# Mutating a minibinder against acetyl-hydrolase Bah

The target is acetyl-hydrolase Bah from Acidiphilium.

Target sequence: MPSLASHIVNPLIRAIVKSQLSADVSGRTEAEIARRVRRALGTPVLPPPGGRYVKGECGGIPGLWTEPKAPPAATVLYIHGGGFIACSPATHKPFTLAFAKRGFRVFAPDYRLAPEHRFPAALDDALAAYRGLLDAGGDPASLVIAGDSAGGGLALSTLVAAKRAGLPMPACAVLFSPWTDLACAGDSMRANLRADPMLCATTMPAAAALYLGAADKRDPLASPLHADLAGLPPLCIHASAIEVLRDDSTRLATRAREAGVEVSIRLWDNMPHVWPIFQLLLPEARRTMDEVAEYLTARIAQTRR

Starting binder: MEEIAFMLGGDKVSIFISDDGTKVYVGIEDDKGKIFLYKLTPNFTLIRTDEKFDSFEEAKKAVEEKIKQ

This is the structural model for those sequences.
């Protein structure tokens, strides 16, 4: 049963975030649309106290290291969300700290954003960071890639690109509310149009267009739902039952399993899009990260065998 | 009365909750620094009151009076 907190937080998100993302886009310049998305999504959510953050680089890509207190169990490459337009490692400190508190070292690349840098700039940066972890002597069995929303899709596209390049796969991937289909064709885009407290399905194609530029919205590196998924590592997917991107996750689970990929997927009741970012406000946000840490610990032990 | 203050979507926000949890108000700051007050209905909908304030402290005092009623 969803917490009382979700019944308070969801109306707030609707009043403040969805209201901005629902505004009409006709007649607006790309810069005006980007500014709106950046205001709506790019406000840092307050992380719990006690983070150890270090600015650095990996694979030539600037970003943020978040350090655990004890020697790390593994390293997580964390690809932040924000519609490919907004956010930063700083806005996603609640995620990177949540992993670090549970014993993982995290690198979050400050990857190039649209519309200033369109597809495939963000993917090139994420792949360079992944290669950088490997080149620094990182054991693939102790690497994890993770991401939320657009960053969840980007994490998956990074795995597809890494496979094509002959790079070793990490132990697993963790995807929170991933956006895997930029054509926005999933049934939940319509079925959850009203229920989703944060995203507006009718304006998401405009955000996708800023990222895509001239690229095909069904390009498998832009919309990894359509990629050849065979040989990818196990996927751990957490999504909301009420978000418009629900079926970006359920369709991904189906296609990945058909390709022989192991998938663990959980749909959470009454959660806003990317709810784990609300570590201080939602008990479900903390519980999700506990489940993820449990999954990662087991998976890493299996991969090292 | 408990107060939870944070930022969301570019706005400063405070949630005000009565000690028994039955009354919930929300103050949201606009781009001019005015605090607009909302009440959470039993159906979990935010209804904008007609009240606005120059500060969260003034909003807090007003909510304290409403909760006493």
């Amino acid at each position: 049963m969803p917490s009382l907190a979700s019944h308070i937080v969801n109306p707030l998100i609707r009043a403040i975030v969805k209201s901005q993302l629902s505004a009409d886009v006709s007649g607006r310049t790309e810069a005006e649309i980007a500014r709106r998305v950046r205001r709506a999504l790019g406000t840092p959510v307050l992380p719990p106290p006690g983070g150890r953050y270090v600015k650095g680089e990996c694979g030539g890509i600037p970003g943020l290291w978040t350090e655990p207190k004890a020697p790390p169990a593994a390293t997580v490459l964390y690809i932040h969300g924000g519609g490919f337009i907004a956010c930063s490692p700083a806005t996603h400190k609640p995620f990177t700290l949540a992993f670090a508190k549970r014993g993982f070292r995290v690198f979050a690349p400050d990857y190039r954003l649209a519309p200033e840098h369109r597809f495939p700039a963000a993917l090139d940066d994420a792949l360079a960071a992944y290669r950088g972890l490997l080149d620094a002597g990182g054991d693939p069995a102790s690497l994890v890639i993770a991401g939320d929303s657009a960053g969840g899709g980007l994490a998956l596209s990074t795995l597809v690109a890494a496979k094509r390049a002959g790079l070793p796969m990490p132990a697993c991937a963790v995807l929170f509310s991933p956006w895997t289909d930029l054509a926005c064709a999933g049934d939940s885009m319509r079925a959850n149009l009203r229920a989703d407290p944060m995203l507006c399905a009718t304006t998401m194609p405009a955000a996708a267009a800023l990222y895509l530029g001239a690229a095909d919205k069904r390009d498998p590196l832009a919309s990894p739902l359509h990629a050849d998924l065979a040989g990818l590592p196990p996927l751990c997917i957490h999504a909301s039952a009420i978000e418009v991107l629900r079926d970006d996750s359920t369709r991904l689970a189906t296609r990945a399993r058909e390709a022989g990929v192991e998938v663990s997927i959980r749909l959470w009741d009454n959660m806003p899009h990317v709810w784990p970012i609300f570590q201080l406000l939602l008990p479900e946000a903390r519980r999700t990260m506990d489940e993820v840490a449990e999954y990662l610990t087991a998976r890493i032990a299996q991969t090292r065998r | 009365m408990e107060e939870i203050a944070f930022m969301l979507g570019g706005d400063k926000v405070s949630i005000f909750i009565s000690d028994d949890g039955t009354k919930v108000y929300v103050g949201i700051e606009d781009d001019k620094g005015k605090i607009f007050l909302y009440k959470l209905t039993p159906n979990f909908t935010l209804i904008r009151t007609d009240e606005k304030f120059d500060s969260f402290e003034e909003a807090k005092k007003a909510v304290e009076e409403k909760i006493k009623q």

Every structure and binding effect described here is predicted by computation, not measured.

## 1. F6L and I17H

Predicted affinity for the F6L/I17H mutant goes down, so the starting design remains the reference. There, F6 on the binder's first strand rests against target L281, while I17 on the second strand grazes target I8.

The mutant has no reliable bound pose. Leucine offers less surface than phenylalanine, and histidine brings polar atoms close to a greasy side chain. Either could be costly, and this pair can't tell us which.

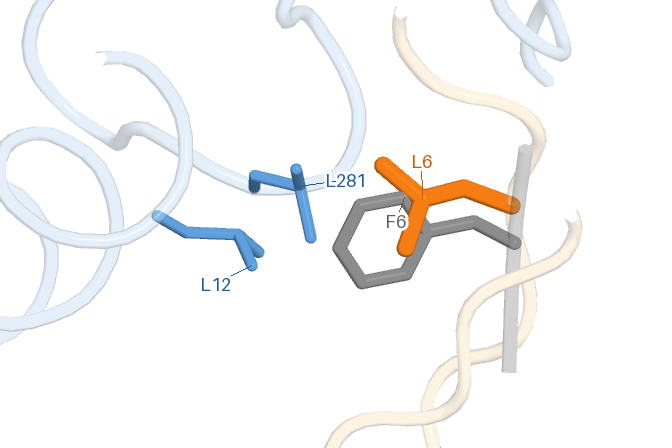
F6L near target L12 and L281, with the old side chain in gray, the new one in orange and the target's residues in blue. These views use one predicted model apiece and draw its polar contacts as dashes; a bond that most other predictions lack is treated as absent in the text.

## 2. I28Y

Per the model, I28Y probably lowers affinity for the target by a wide margin. Binder I28, on the third strand, makes a hydrophobic contact with I16 in a target helix. With tyrosine there, the complex can't be modelled with confidence. A reasonable guess is that the long, rigid ring and its hydroxyl don't fit a space that suits isoleucine.

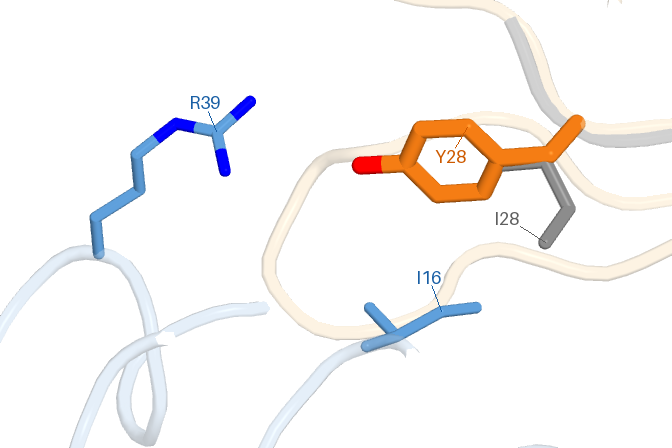
I28Y with target I16 and R39, shown by overlaying the mutant on the earlier design's pose.

## 3. F6I and V26T

When F6I and V26T are introduced into the reference, predicted binding holds steady, and neither is kept. Binder I6 leans on target L281 just as the phenylalanine does. On the third strand, threonine has nearly the shape of valine and preserves the contact with target L12.

An aromatic ring therefore seems optional at position 6. That casts some suspicion on I17H in mutant 1, although leucine and isoleucine need not behave alike.

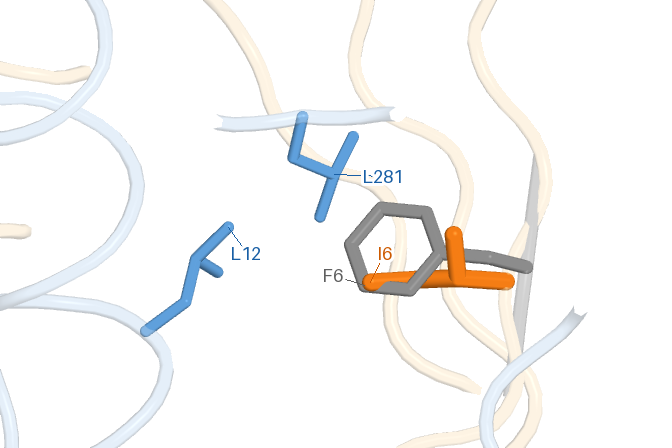
F6I with target L12 and L281.

## 4. F44Y

Computed affinity following F44Y increases sharply, and this mutant becomes the reference. Binder F44, on the fifth strand, lies against L4 and H7 in the helix near the target's N-terminus. Tyrosine stays against H7 but gives up L4.

The contacts don't explain so large a gain. A hydroxyl may be more comfortable than a bare ring edge beside histidine and water, but no new hydrogen bond to the target appears.

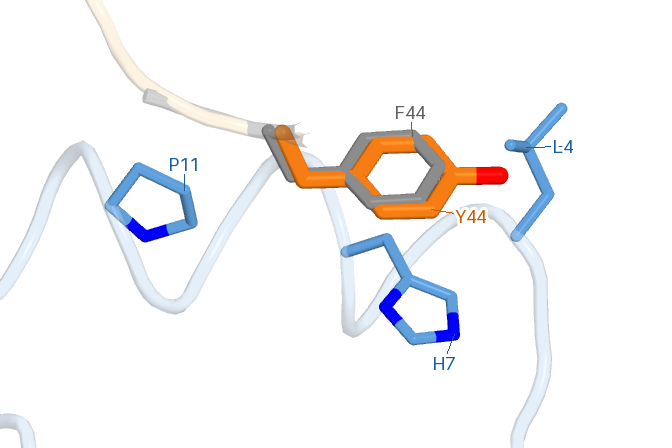
F44Y with target L4, H7 and P11.

## 5. M7N

With M7N, predicted target binding is diminished, so methionine stays. Binder M7, on the first strand, sits against T43 in a target loop, and asparagine still touches that residue. The difference may lie in the quality of the contact: a long, flexible, nonpolar chain can settle over threonine's methyl group, whereas a short amide offers little hydrophobic surface.

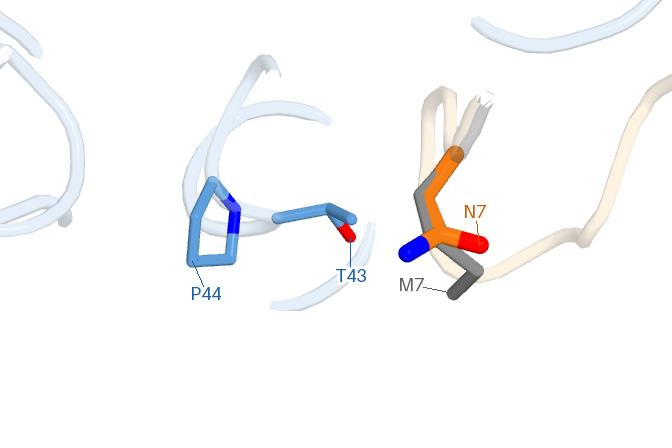
M7N with target T43 and P44.

## 6. G21K and T22K

Against the target, the G21K/T22K form is predicted to perform better than the reference, and both mutations are carried forward. Neither of these binder loop positions has a lasting target contact beforehand. Afterward K21 reaches target L4, while K22 still has no partner.

Lysine's charge sits at the end of a hydrocarbon stem that can lie against a leucine, so K21 may be covering the residue that Y44 leaves free. Since the lysines arrive together, neither can be given the credit.

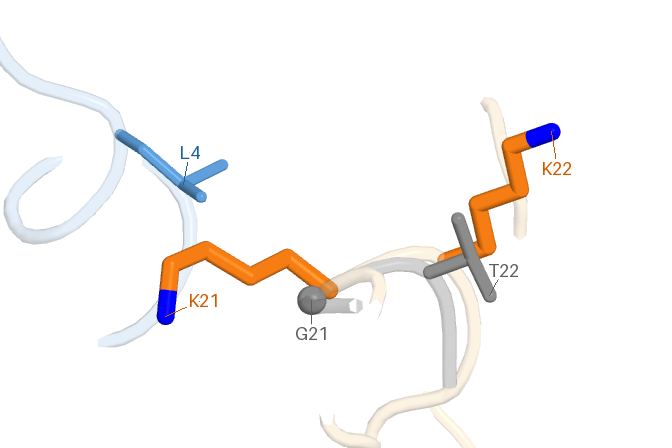
G21K and T22K with target L4.

## 7. I4L, L8Y and K21W

Predicted affinity for the I4L/L8Y/K21W mutant drops steeply, and the reference is unchanged. In the reference, binder I4 on the first strand only brushes target L281, and K21 lies against target L4. Binder L8, further along the first strand, nestles among target L12, I13, I16, V17 and F278.

No dependable pose emerges for the mutant. Forcing a larger, hydroxyl-bearing ring into that hydrophobic pocket is the likeliest problem, though the other two mutations may contribute.

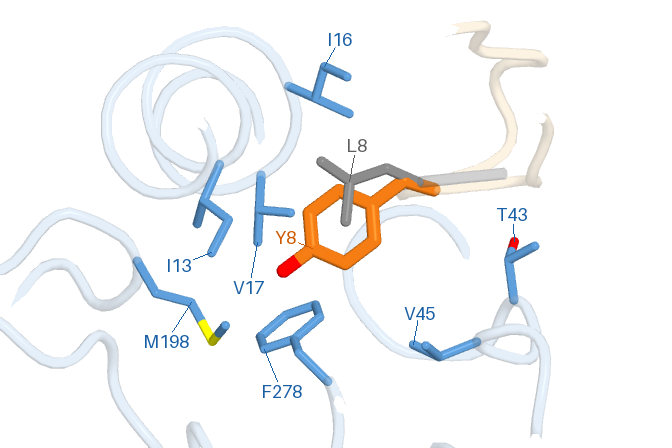
L8Y with surrounding target residues, including I13, I16, V17 and F278.

## 8. D11F

Per the model, D11F probably does not alter affinity for the target, and it isn't adopted. Binder D11, on the second strand, forms a salt bridge with target R39. Phenylalanine instead lies against target I16 and R39, and the backbone hydrogen bond from binder G9 to R39 disappears too.

This looks like an even trade, with new nonpolar packing making up for the lost polar interactions.

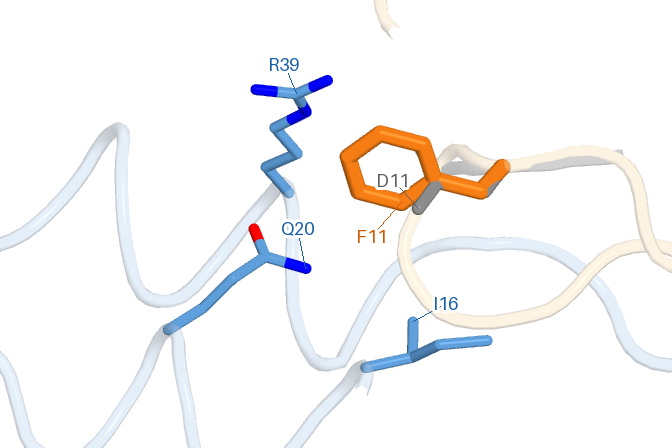
D11F with target I16, Q20 and R39.

## 9. E57A

When E57A is introduced, modelled binding holds steady, and the reference keeps its glutamate. Position 57 is in the binder's helix, where neither side chain has a persistent contact with the target. Both residues suit a helix, so the neutral result is unsurprising.

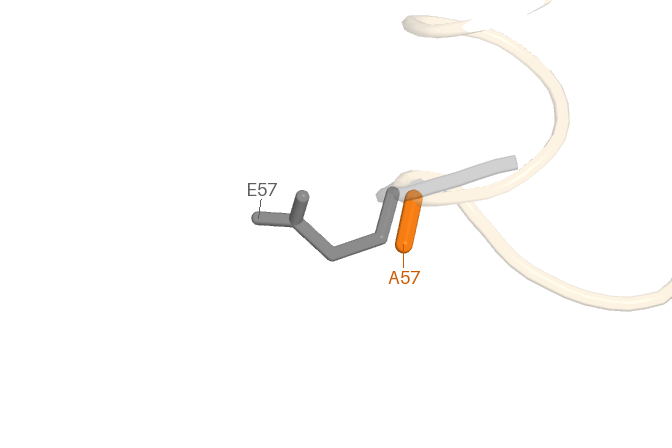
E57A, with no target residue close enough to be drawn.

## 10. G9S, K21S and L46F

Predicted affinity following G9S, K21S and L46F decreases greatly, and all three are dropped. Binder G9 sits in the loop after the first strand, where its backbone hydrogen-bonds to target Q20 and R39. Serine loses those bonds, instead touching target A40 and hydrogen-bonding to its backbone.

Meanwhile, binder S21 hardly reaches target L4, and F46 on the fifth strand keeps leucine's contacts with target P11 and L12. Binder I28 also loses its contact with target I16, which suggests that the interface has shifted. Glycine may allow a close approach that serine can't match, but the blame can't be assigned to a single mutation.

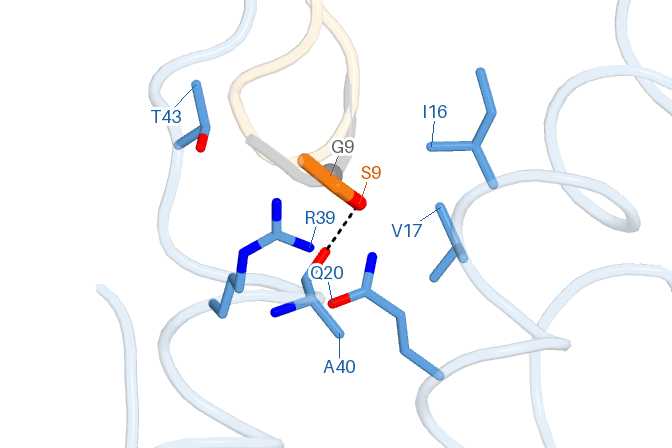
G9S with nearby target residues, including Q20, R39, A40 and T43.

## 11. V26A, S55T and E57A

With V26A, S55T and E57A, predicted target binding is enhanced, and the triple mutant becomes the reference. Binder V26 presses against target L12, whereas alanine only skims it. Loop position 55 and helix position 57 have no stable target contact before or after.

E57A is neutral alone, which points toward the other mutations or the combination. A smaller residue at 26 might let the binder's sheet settle closer around L12, but the contacts offer no clear explanation.

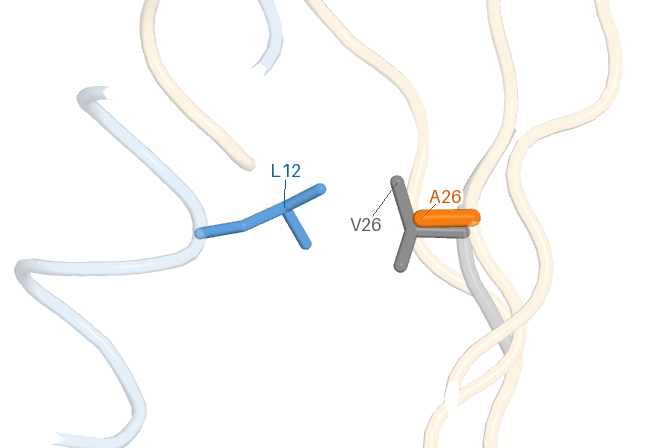
V26A with target L12.

## 12. I15V

Against the target, the I15V form is predicted to perform on a par with the reference, which keeps isoleucine. Binder I15, on the second strand, packs against target I8 and L12. Valine is one carbon smaller and makes only glancing contact with them. Apparently this spot tolerates a looser fit from a side chain that is still branched and hydrophobic.

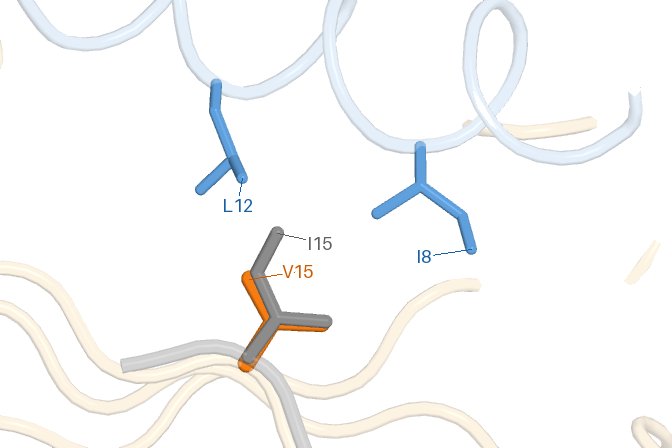
I15V with target I8 and L12.

## 13. N43K

Predicted affinity for the N43K mutant stays the same, and the mutation is left out. Although this binder loop position is next to Y44, neither asparagine nor lysine engages the target consistently. The added charge presumably faces water.

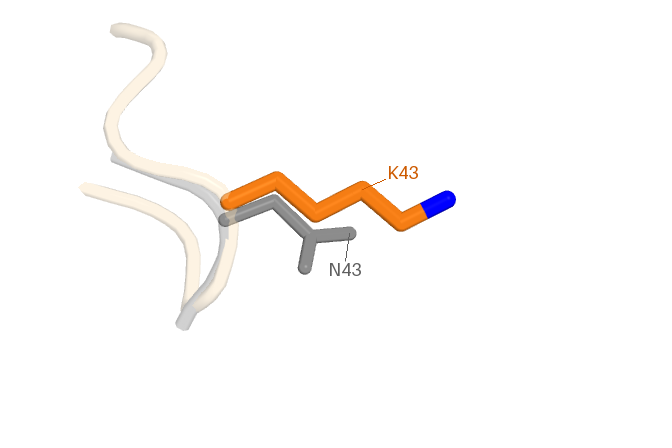
N43K, with no target residue within drawing range.

## 14. V24K

Per the model, V24K probably lowers affinity for the target, so valine stays. Binder V24, on the third strand, rests on target I8. Lysine keeps that contact and extends to target L4.

Touching more of the target isn't necessarily a gain. Unlike loop position 21, this strand position may be too enclosed for a charged group, and lysine also gives up valine's strong preference for β-strands.

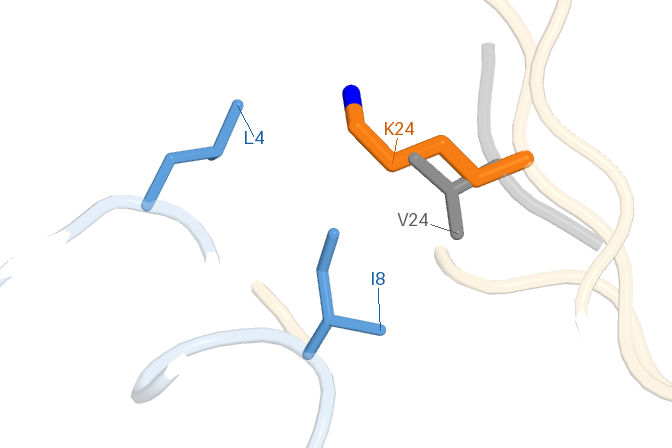
V24K with target L4 and I8.

## 15. L8S, I15D and A26L

When L8S, I15D and A26L are introduced into the reference, predicted binding declines dramatically, and none is kept. The mutant has no trustworthy pose, so any explanation rests on the old contacts.

Serine at binder position 8 would leave the pocket around target L12, I13, I16, V17 and F278 largely empty. Aspartate at 15 would put a charge against target I8 and L12, and leucine at 26 could crowd target L12. Each is a plausible cause.

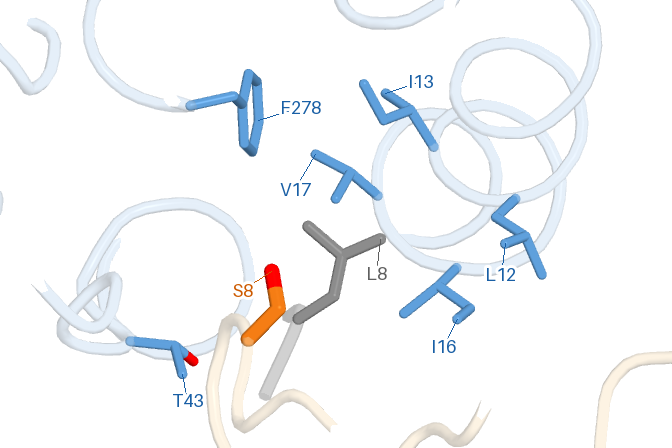
L8S with target L12, I13, I16, V17, T43 and F278, shown by overlaying the mutant on the earlier design's pose.

## What this target wants

The best design overall is mutant 11, which carries G21K, T22K, V26A, F44Y, S55T and E57A. It is predicted to bind far better than the starting design, with a confidently modelled interface.

Final binder: MEEIAFMLGGDKVSIFISDDKKKVYAGIEDDKGKIFLYKLTPNYTLIRTDEKFDTFAEAKKAVEEKIKQ

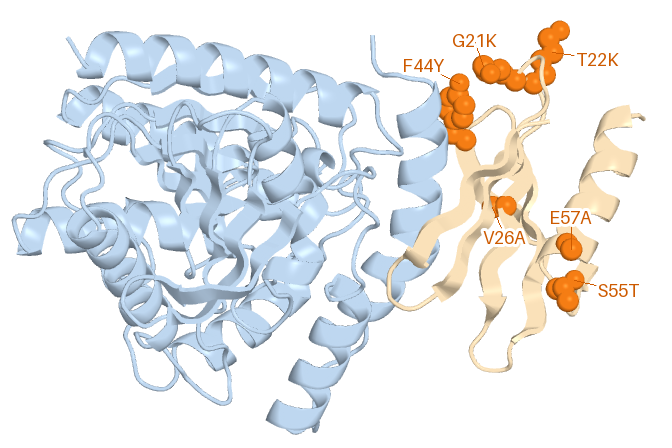
The whole final complex, with the target in pale blue, the binder in pale orange and the side chains that differ from the start as orange spheres.

The predictions favor a mostly hydrophobic sheet laid along the target's helical stretch from L4 to V17. Binder L8 fills the central pocket, and both mutants that replace it fare much worse, though each has other changes. Around it, binder V13, I15, V24, I28, L40 and L46 cover target I8, P11, L12 and I16. Modest aliphatic side chains suit this face, with valine tolerated at 15 and alanine at 26 part of an improved combination.

At one edge, the predictions favor binder Y44 against target H7, the clearest single gain, and the lysine pair at 21 and 22, with K21 reaching target L4. Elsewhere they support a sizeable nonpolar residue at binder position 6 against target L281, and methionine at 7 against target T43. The backbones of binder G9 and G10 hydrogen-bond to target Q20, R39 and T43, while position 11 can meet target R39 with either aspartate or phenylalanine.

The predictions argue against tyrosine at binder position 28, lysine at 24 and asparagine at 7. With less certainty, they also discourage replacing L8 or G9, or putting polar side chains such as aspartate at 15 and histidine at 17.